The target is a bacterial addiction module antitoxin.

Target sequence: MAIYYSAAFKRQVKRLVQRYPKIRDDIQPTIHALESGKTPGNRIQGTGCVLYKVRIKNTSAARGKSGGYRIIYYLQTANDVLLVTIYSKSEQSDITTSELLSIIKEE

Starting antibody Fv, with each chain numbered sequentially: VH: QVQLVQSGAEVKKPGASVKVSCKASGYIDIHQSIHWVRQAPGQGLEWIGKIQPEYGTTHFNQKFEDRATLTVDRSTSTVYMELSSLRSEDTAVYYCAKDEDFNLAYWGQGTTVTVSS VL: DIQMTQSPSSLSASVGDRVTITCRTSGNDDDFIAWYQQKPGKAPKLLIYNANFLADAVPSRFSGSGSGTDYTLTISSLQPEDFATYYCQHDDFSSWTFGGGTKVEIK

Co-folded model of the target and the binder:
Amino acid sequence: MAIYYSAAFKRQVKRLVQRYPKIRDDIQPTIHALESGKTPGNRIQGTGCVLYKVRIKNTSAARGKSGGYRIIYYLQTANDVLLVTIYSKSEQSDITTSELLSIIKEE
Amino acid sequence: QVQLVQSGAEVKKPGASVKVSCKASGYIDIHQSIHWVRQAPGQGLEWIGKIQPEYGTTHFNQKFEDRATLTVDRSTSTVYMELSSLRSEDTAVYYCAKDEDFNLAYWGQGTTVTVSS
Amino acid sequence: DIQMTQSPSSLSASVGDRVTITCRTSGNDDDFIAWYQQKPGKAPKLLIYNANFLADAVPSRFSGSGSGTDYTLTISSLQPEDFATYYCQHDDFSSWTFGGGTKVEIK
Repeated sequence: MAIYYSAAFKRQVKRLVQRYPKIRDDIQPTIHALESGKTPGNRIQGTGCVLYKVRIKNTSAARGKSGGYRIIYYLQTANDVLLVTIYSKSEQSDITTSELLSIIKEE
Repeated sequence: QVQLVQSGAEVKKPGASVKVSCKASGYIDIHQSIHWVRQAPGQGLEWIGKIQPEYGTTHFNQKFEDRATLTVDRSTSTVYMELSSLRSEDTAVYYCAKDEDFNLAYWGQGTTVTVSS
Repeated sequence: DIQMTQSPSSLSASVGDRVTITCRTSGNDDDFIAWYQQKPGKAPKLLIYNANFLADAVPSRFSGSGSGTDYTLTISSLQPEDFATYYCQHDDFSSWTFGGGTKVEIK
């Protein structure tokens, strides 16, 4: 599958890398799984879009107290995946459905 | 410490193909990629593409997409770059490089490829 | 395709001078920039990653700055060993592009 990166996703990675330098390597297992056609994580219900949330270990934090990262991705077509956003659980609450749909609409 | 050792210099005629090897020694994280970058005489650096050795997935600069092939032999920790339909403007030093957090921190010594009639 | 405009293409400076090299991208302002040093006959060496992080064992006289589409490499006090060509490099999460290079000559 082809992987596309939303503007929101890129902004979050650029922000998070300042505190968590290993974030880009931490993301790669998920990217490779998606490229191979797998859909890691759990489906987000009730959005009208095929959205998944996947938990990712934060190896920069390397602590059992970290909630890690969350990636939200959208299966746009059979061949296309949009990475919608990423966030650190230690920094914020889960993202809302309204926020997710707003990001997708701007793509 | 990671070391990247490349195959020796090549002289080719236009229309031929060349295959350059890049053997990795030392510790390699399975999520990191091997990139290929070339430099024509007196010119700047040009990214060709990358391969992730564990998954075999590749990405290319559009310019090279139809002529470049990247492969991996995991048993020998060796990545190969093949460039077909060679032209004189393909004369360059070809480098392999390993990323670490998407930064090219480790470079091979370079392989000179000369394309001349 | 991303285009990188690096300036100047060459410069001459004396030992002890402050040197500034600029790179402008046509790409998204949320992408990543790195800087490399290359000496004749040698492979490039990573200096700066993620716009402003110093790579391992790189002297502190090197610094990177910038955001959006405009980025700068600064050498605060030029040393004889800094004679080299410098390249910026853009990373849009999928593809990589190098700038045209800046040759730094020491008087």

All structures and outcomes here are computed predictions, untested by experiment.

The first candidate is light-chain F32L, in CDR-L1, where Phe32 rests against the target's Val13, Lys14, Val17 and Arg24. The F32L variant probably binds far less strongly than the starting design, which remains the reference. No reliable pose emerges for the complex. Leucine is also hydrophobic, so the likely problem is shape: it cannot cover both valines and the long lysine and arginine side chains as a broad, flat ring does.

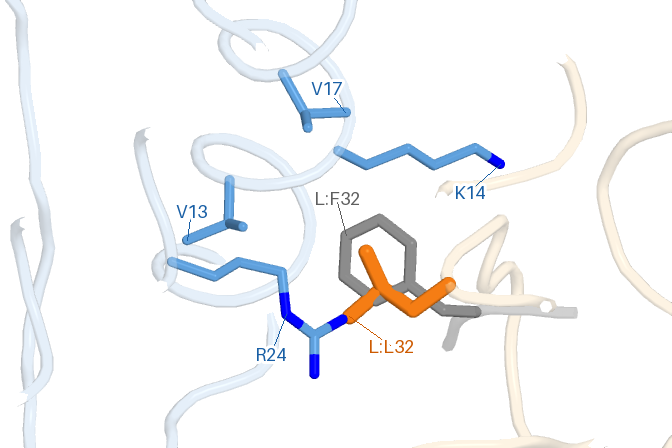
Light-chain F32L beside target Val13, Lys14, Val17 and Arg24, with the old side chain gray, the new one orange and target residues blue. In every panel, a dashed line is a polar contact in that particular model; the text counts only contacts that most of the models share.

Heavy-chain Q52H changes a CDR-H2 glutamine that lies against the target's His32. Predicted affinity roughly matches the reference, and the swap is not kept. The new histidine makes the same contact, suggesting that either polar side chain serves. Elsewhere, heavy-chain Thr57 gains a hydrogen bond to target His32, while heavy-chain Asp101 loses its salt bridge to Lys22.

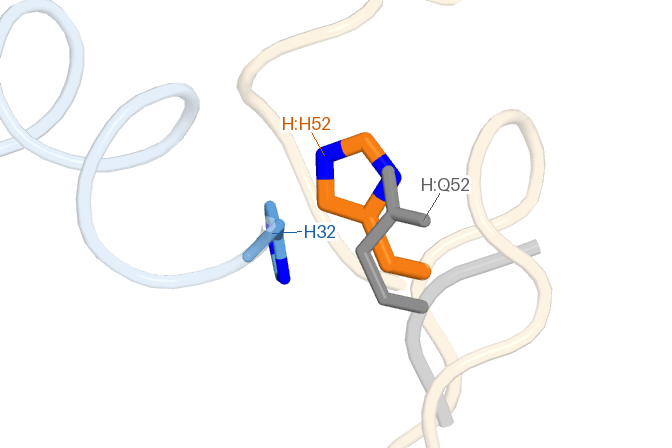
Heavy-chain Q52H beside target His32.

Light-chain D29W replaces a CDR-L1 aspartate whose backbone hydrogen-bonds to the target's Lys14. Here the swap lowers predicted affinity and is dropped. The tryptophan finds no lasting contact, and neighboring light-chain Asp30 stops packing against target Lys10 and Arg11. A small acidic residue probably suits this positively charged surface better, and may help hold the loop in shape.

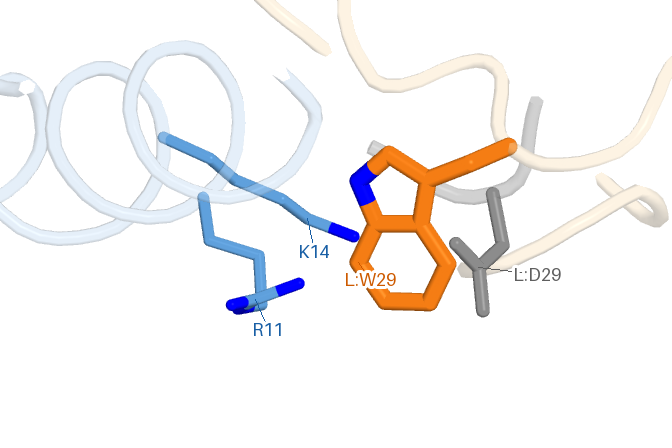
Light-chain D29W beside target Arg11 and Lys14.

In CDR-L2, light-chain N50K alters an asparagine that touches the target's Val17. With the reference as the baseline, N50K sharply lowers predicted affinity, so Asn50 stays. The complex has no dependable pose from which to read contacts. Plausibly, a long, positive side chain fits poorly against a valine on a surface already rich in lysine and arginine.

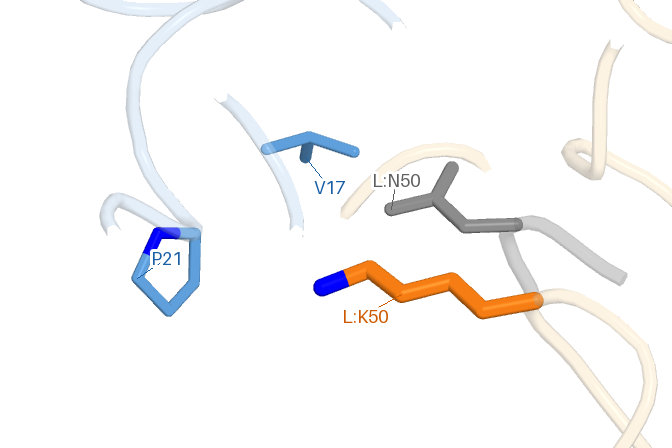
Light-chain N50K beside target Val17 and Pro21.

Heavy-chain S33D changes a CDR-H1 serine that has no consistent contact with the target. Set against the reference, the variant is predicted to bind tighter, and it becomes the new reference. Asp33 hydrogen-bonds to target His32, heavy-chain Asp99 gains a hydrogen bond to Gln28, and CDR-H2 adds packing against Glu35 and Ser36. The carboxylate apparently reaches a partner that serine cannot, and may settle the nearby loops against this polar, helical surface.

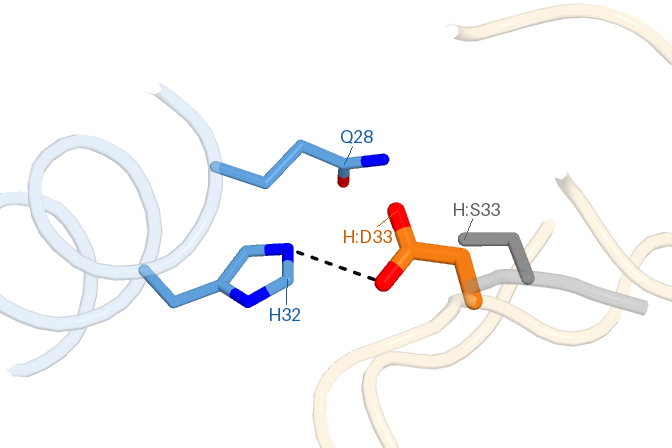
Heavy-chain S33D beside target Gln28 and His32.

Heavy-chain T57Y enlarges a CDR-H2 threonine that only grazes the target's Glu35. Predicted binding suffers, and the swap is set aside. Tyr57 does lie against target Glu35 and Ser36, but heavy-chain His59 loses its packing on Glu35 and Asp99 its hydrogen bond to Gln28. The bulky ring seems to gain its contacts at the expense of more useful ones.

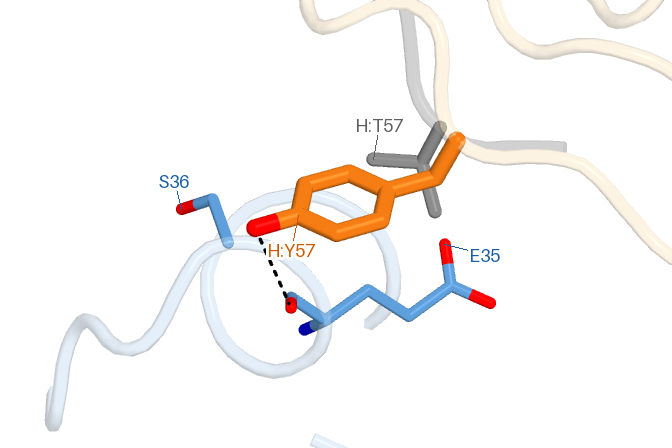
Heavy-chain T57Y beside target Glu35 and Ser36.

Heavy-chain F102L falls in CDR-H3, where Phe102 sits against the target's Arg24 and Gln28. This variant probably binds much less strongly, and the reference stands. Leu102 retains only the Arg24 contact, and the hydrogen bonds from heavy-chain His59 to Glu35 and Asp99 to Gln28 disappear. An aromatic face can stack against arginine and cover more surface, so it may anchor the heavy chain in a way leucine cannot.

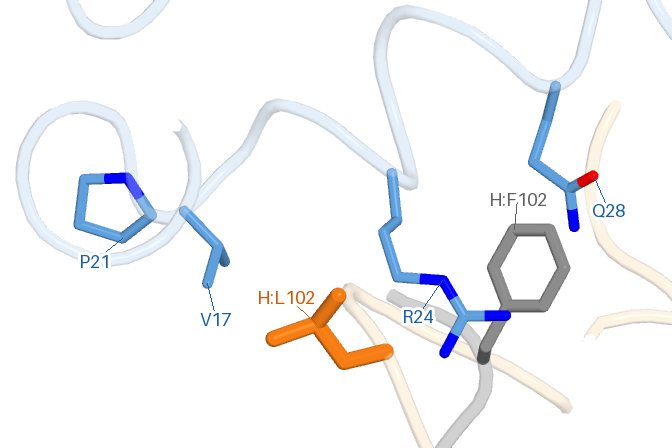
Heavy-chain F102L among target Val17, Pro21, Arg24 and Gln28.

Next door, heavy-chain D101N changes an aspartate that packs against the target's Lys22 and Asp25. It hydrogen-bonds with Asp25 through backbone atoms, but also holds its negative charge close to that residue's own. Predicted affinity increases relative to the reference, and D101N is carried forward with S33D. Asn101 preserves those contacts and adds a hydrogen bond to the backbone of target Pro21. The amide probably helps by removing repulsion and supplying a hydrogen-bond donor in nearly the same shape.

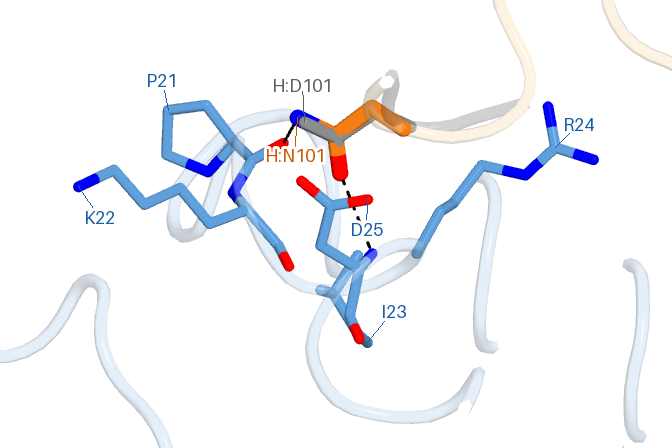
Heavy-chain D101N beside target Pro21, Lys22, Ile23, Arg24 and Asp25.

Heavy-chain N101P replaces that asparagine, with its bonds to target Pro21 and Asp25 and its packing on Lys22. The swap lowers predicted affinity greatly, so Asn101 is retained. Pro101 touches only target Arg24, and neighboring heavy-chain Phe102 loses Gln28. Proline also avoids the charge clash, but it lacks the backbone NH that both aspartate and asparagine offer, and its rigid ring likely distorts the loop.

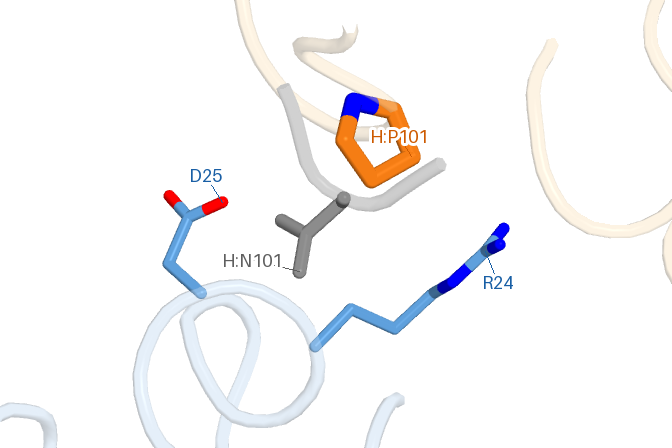
Heavy-chain N101P beside target Arg24 and Asp25, with the old binder laid onto the new pose.

Heavy-chain F102W returns to the phenylalanine lying on target Arg24 and Gln28. With the reference as the baseline, F102W raises predicted affinity and joins the two retained swaps. Trp102 gives up Gln28 but packs against target Tyr5, Arg24 and Ile27, and hydrogen-bonds to the Arg24 backbone. Some light-chain contacts shift too. Leucine, phenylalanine and tryptophan thus form a rising series, suggesting that this site rewards a large aromatic surface, with the indole NH as a further asset.

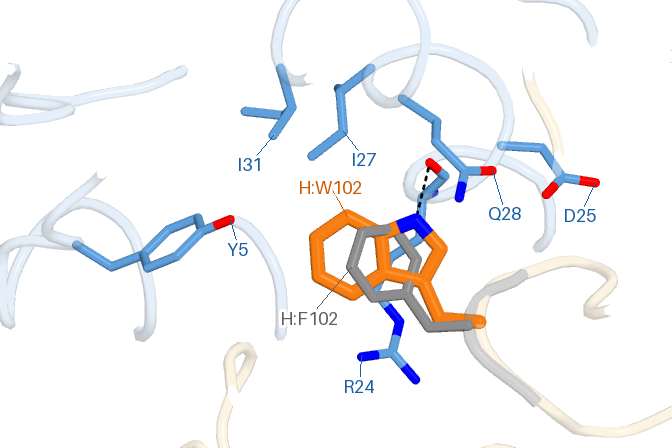
Heavy-chain F102W among target Tyr5, Arg24, Asp25, Ile27, Gln28 and Ile31.

Heavy-chain N103S shortens the next CDR-H3 residue, an asparagine that just brushes the target's Arg24. Compared with the reference, the variant is predicted to bind more weakly and is discarded. Ser103 makes no stable contact, and heavy-chain Trp102 loses both Tyr5 and its bond to the Arg24 backbone. Heavy-chain Glu100 also comes close to the like-charged Asp25. Asn103 therefore seems to matter mainly by positioning the loop.

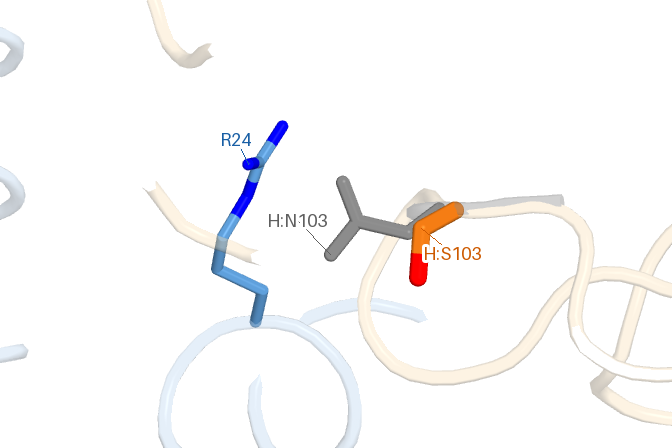
Heavy-chain N103S beside target Arg24.

Heavy-chain T57N revisits the threonine at the fringe of target Glu35. Predicted binding is essentially unaffected, and Thr57 stays. Asn57 packs against Glu35, and heavy-chain Trp102 picks up Ile31. Since neither tyrosine nor asparagine turns closer contact into a gain, this position appears to tolerate a modest polar residue while offering little reward.

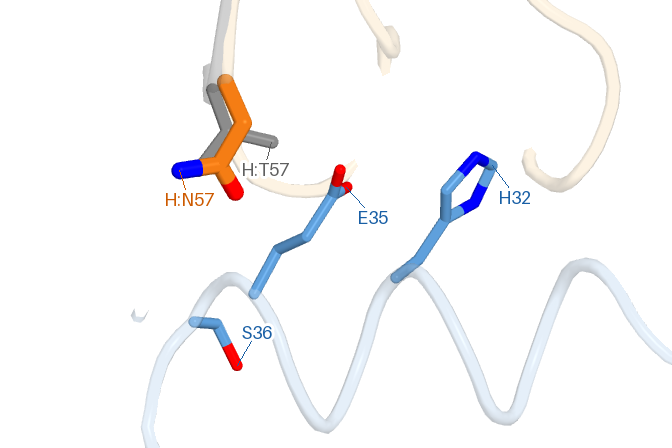
Heavy-chain T57N beside target His32, Glu35 and Ser36.

Heavy-chain H59K replaces a CDR-H2 histidine that hydrogen-bonds to the target's Glu35. The H59K variant probably binds about as strongly as the reference and is not adopted. Although a salt bridge might be expected, the flexible lysine forms no persistent contact. Heavy-chain Gln52 gains a hydrogen bond to the backbone of target His32, so the lost bond is either compensated or of little value.

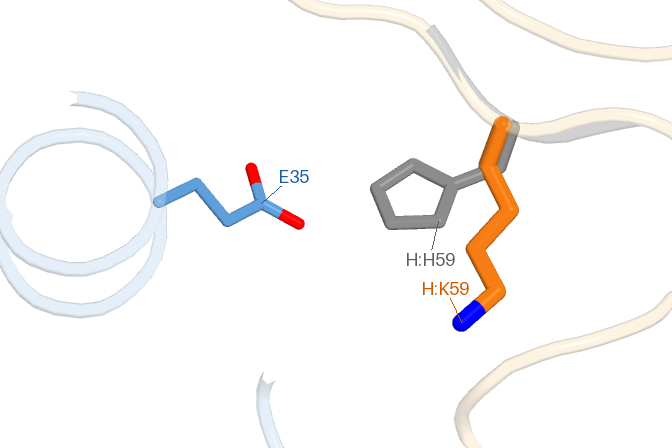
Heavy-chain H59K beside target Glu35.

Light-chain F93W enlarges a CDR-L3 phenylalanine resting on the target's Tyr5, Lys10 and Val13. Predicted affinity is about level with the reference, which is unchanged. Trp93 keeps these partners and adds Phe9, but light-chain Phe32 loses Val13 and Val17. The larger ring appears to redistribute packing without improving it overall.

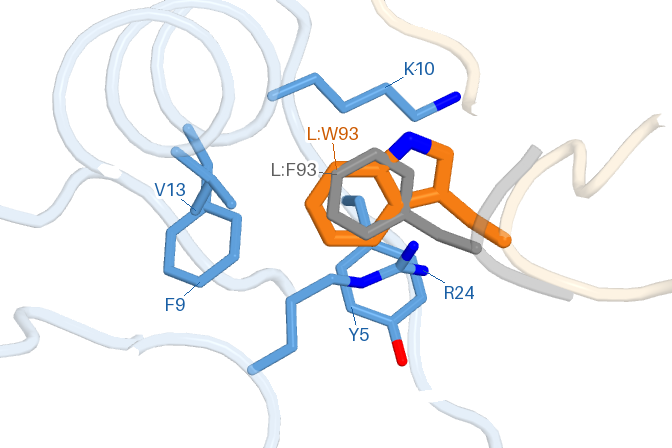
Light-chain F93W among target Tyr5, Phe9, Lys10, Val13 and Arg24.

Heavy-chain Q32H alters a CDR-H1 glutamine in faint contact with the target's Asp25 and Gln28. The swap leaves predicted affinity much as it is and is not kept. The new histidine packs against Asp25 and hydrogen-bonds to it. However, heavy-chain His31 loses target Pro29 and Glu100 approaches the negative charge of Asp25, which may cancel the benefit.

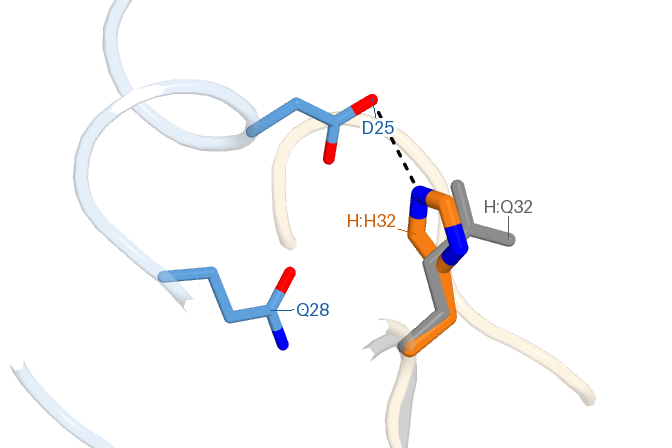
Heavy-chain Q32H beside target Asp25 and Gln28.

The best design is heavy-chain S33D+D101N+F102W with the light chain unchanged. It has a confidently modelled interface and is predicted to bind far more strongly than the starting antibody.

Final sequence: VH: QVQLVQSGAEVKKPGASVKVSCKASGYIDIHQDIHWVRQAPGQGLEWIGKIQPEYGTTHFNQKFEDRATLTVDRSTSTVYMELSSLRSEDTAVYYCAKDENWNLAYWGQGTTVTVSS VL: DIQMTQSPSSLSASVGDRVTITCRTSGNDDDFIAWYQQKPGKAPKLLIYNANFLADAVPSRFSGSGSGTDYTLTISSLQPEDFATYYCQHDDFSSWTFGGGTKVEIK

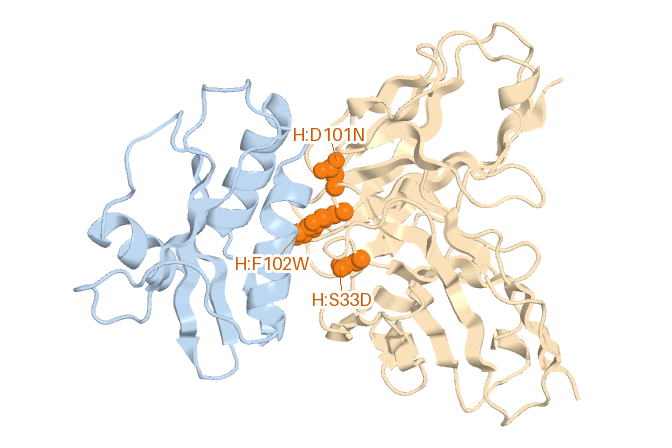
The final complex, with the target pale blue, the binder pale orange and side chains that differ from the start shown as orange spheres.

For this target, the predictions favor aromatic anchors surrounded by compact polar residues. Heavy-chain position 102 does best with tryptophan against target Tyr5, Arg24 and Ile27. Light-chain position 32 favors phenylalanine across Val13, Lys14, Val17 and Arg24, while light-chain position 93 accepts either phenylalanine or tryptophan.

The favored polar residues match their local surroundings. Heavy-chain Asp33 hydrogen-bonds to target Gln28 and His32, neutral Asn101 faces the acidic Asp25, and Asn103 appears to support the loop. Light-chain aspartates meet the target's basic residues, including Asp91 in a salt bridge with Arg24.

The predictions argue against leucine at heavy-chain 102 or light-chain 32, proline or a negative charge at heavy-chain 101, serine at heavy-chain 103, and lysine at light-chain 50. They also disfavor large rings at light-chain 29 and heavy-chain 57. An added contact appears most useful when it leaves the supporting interactions around it in place.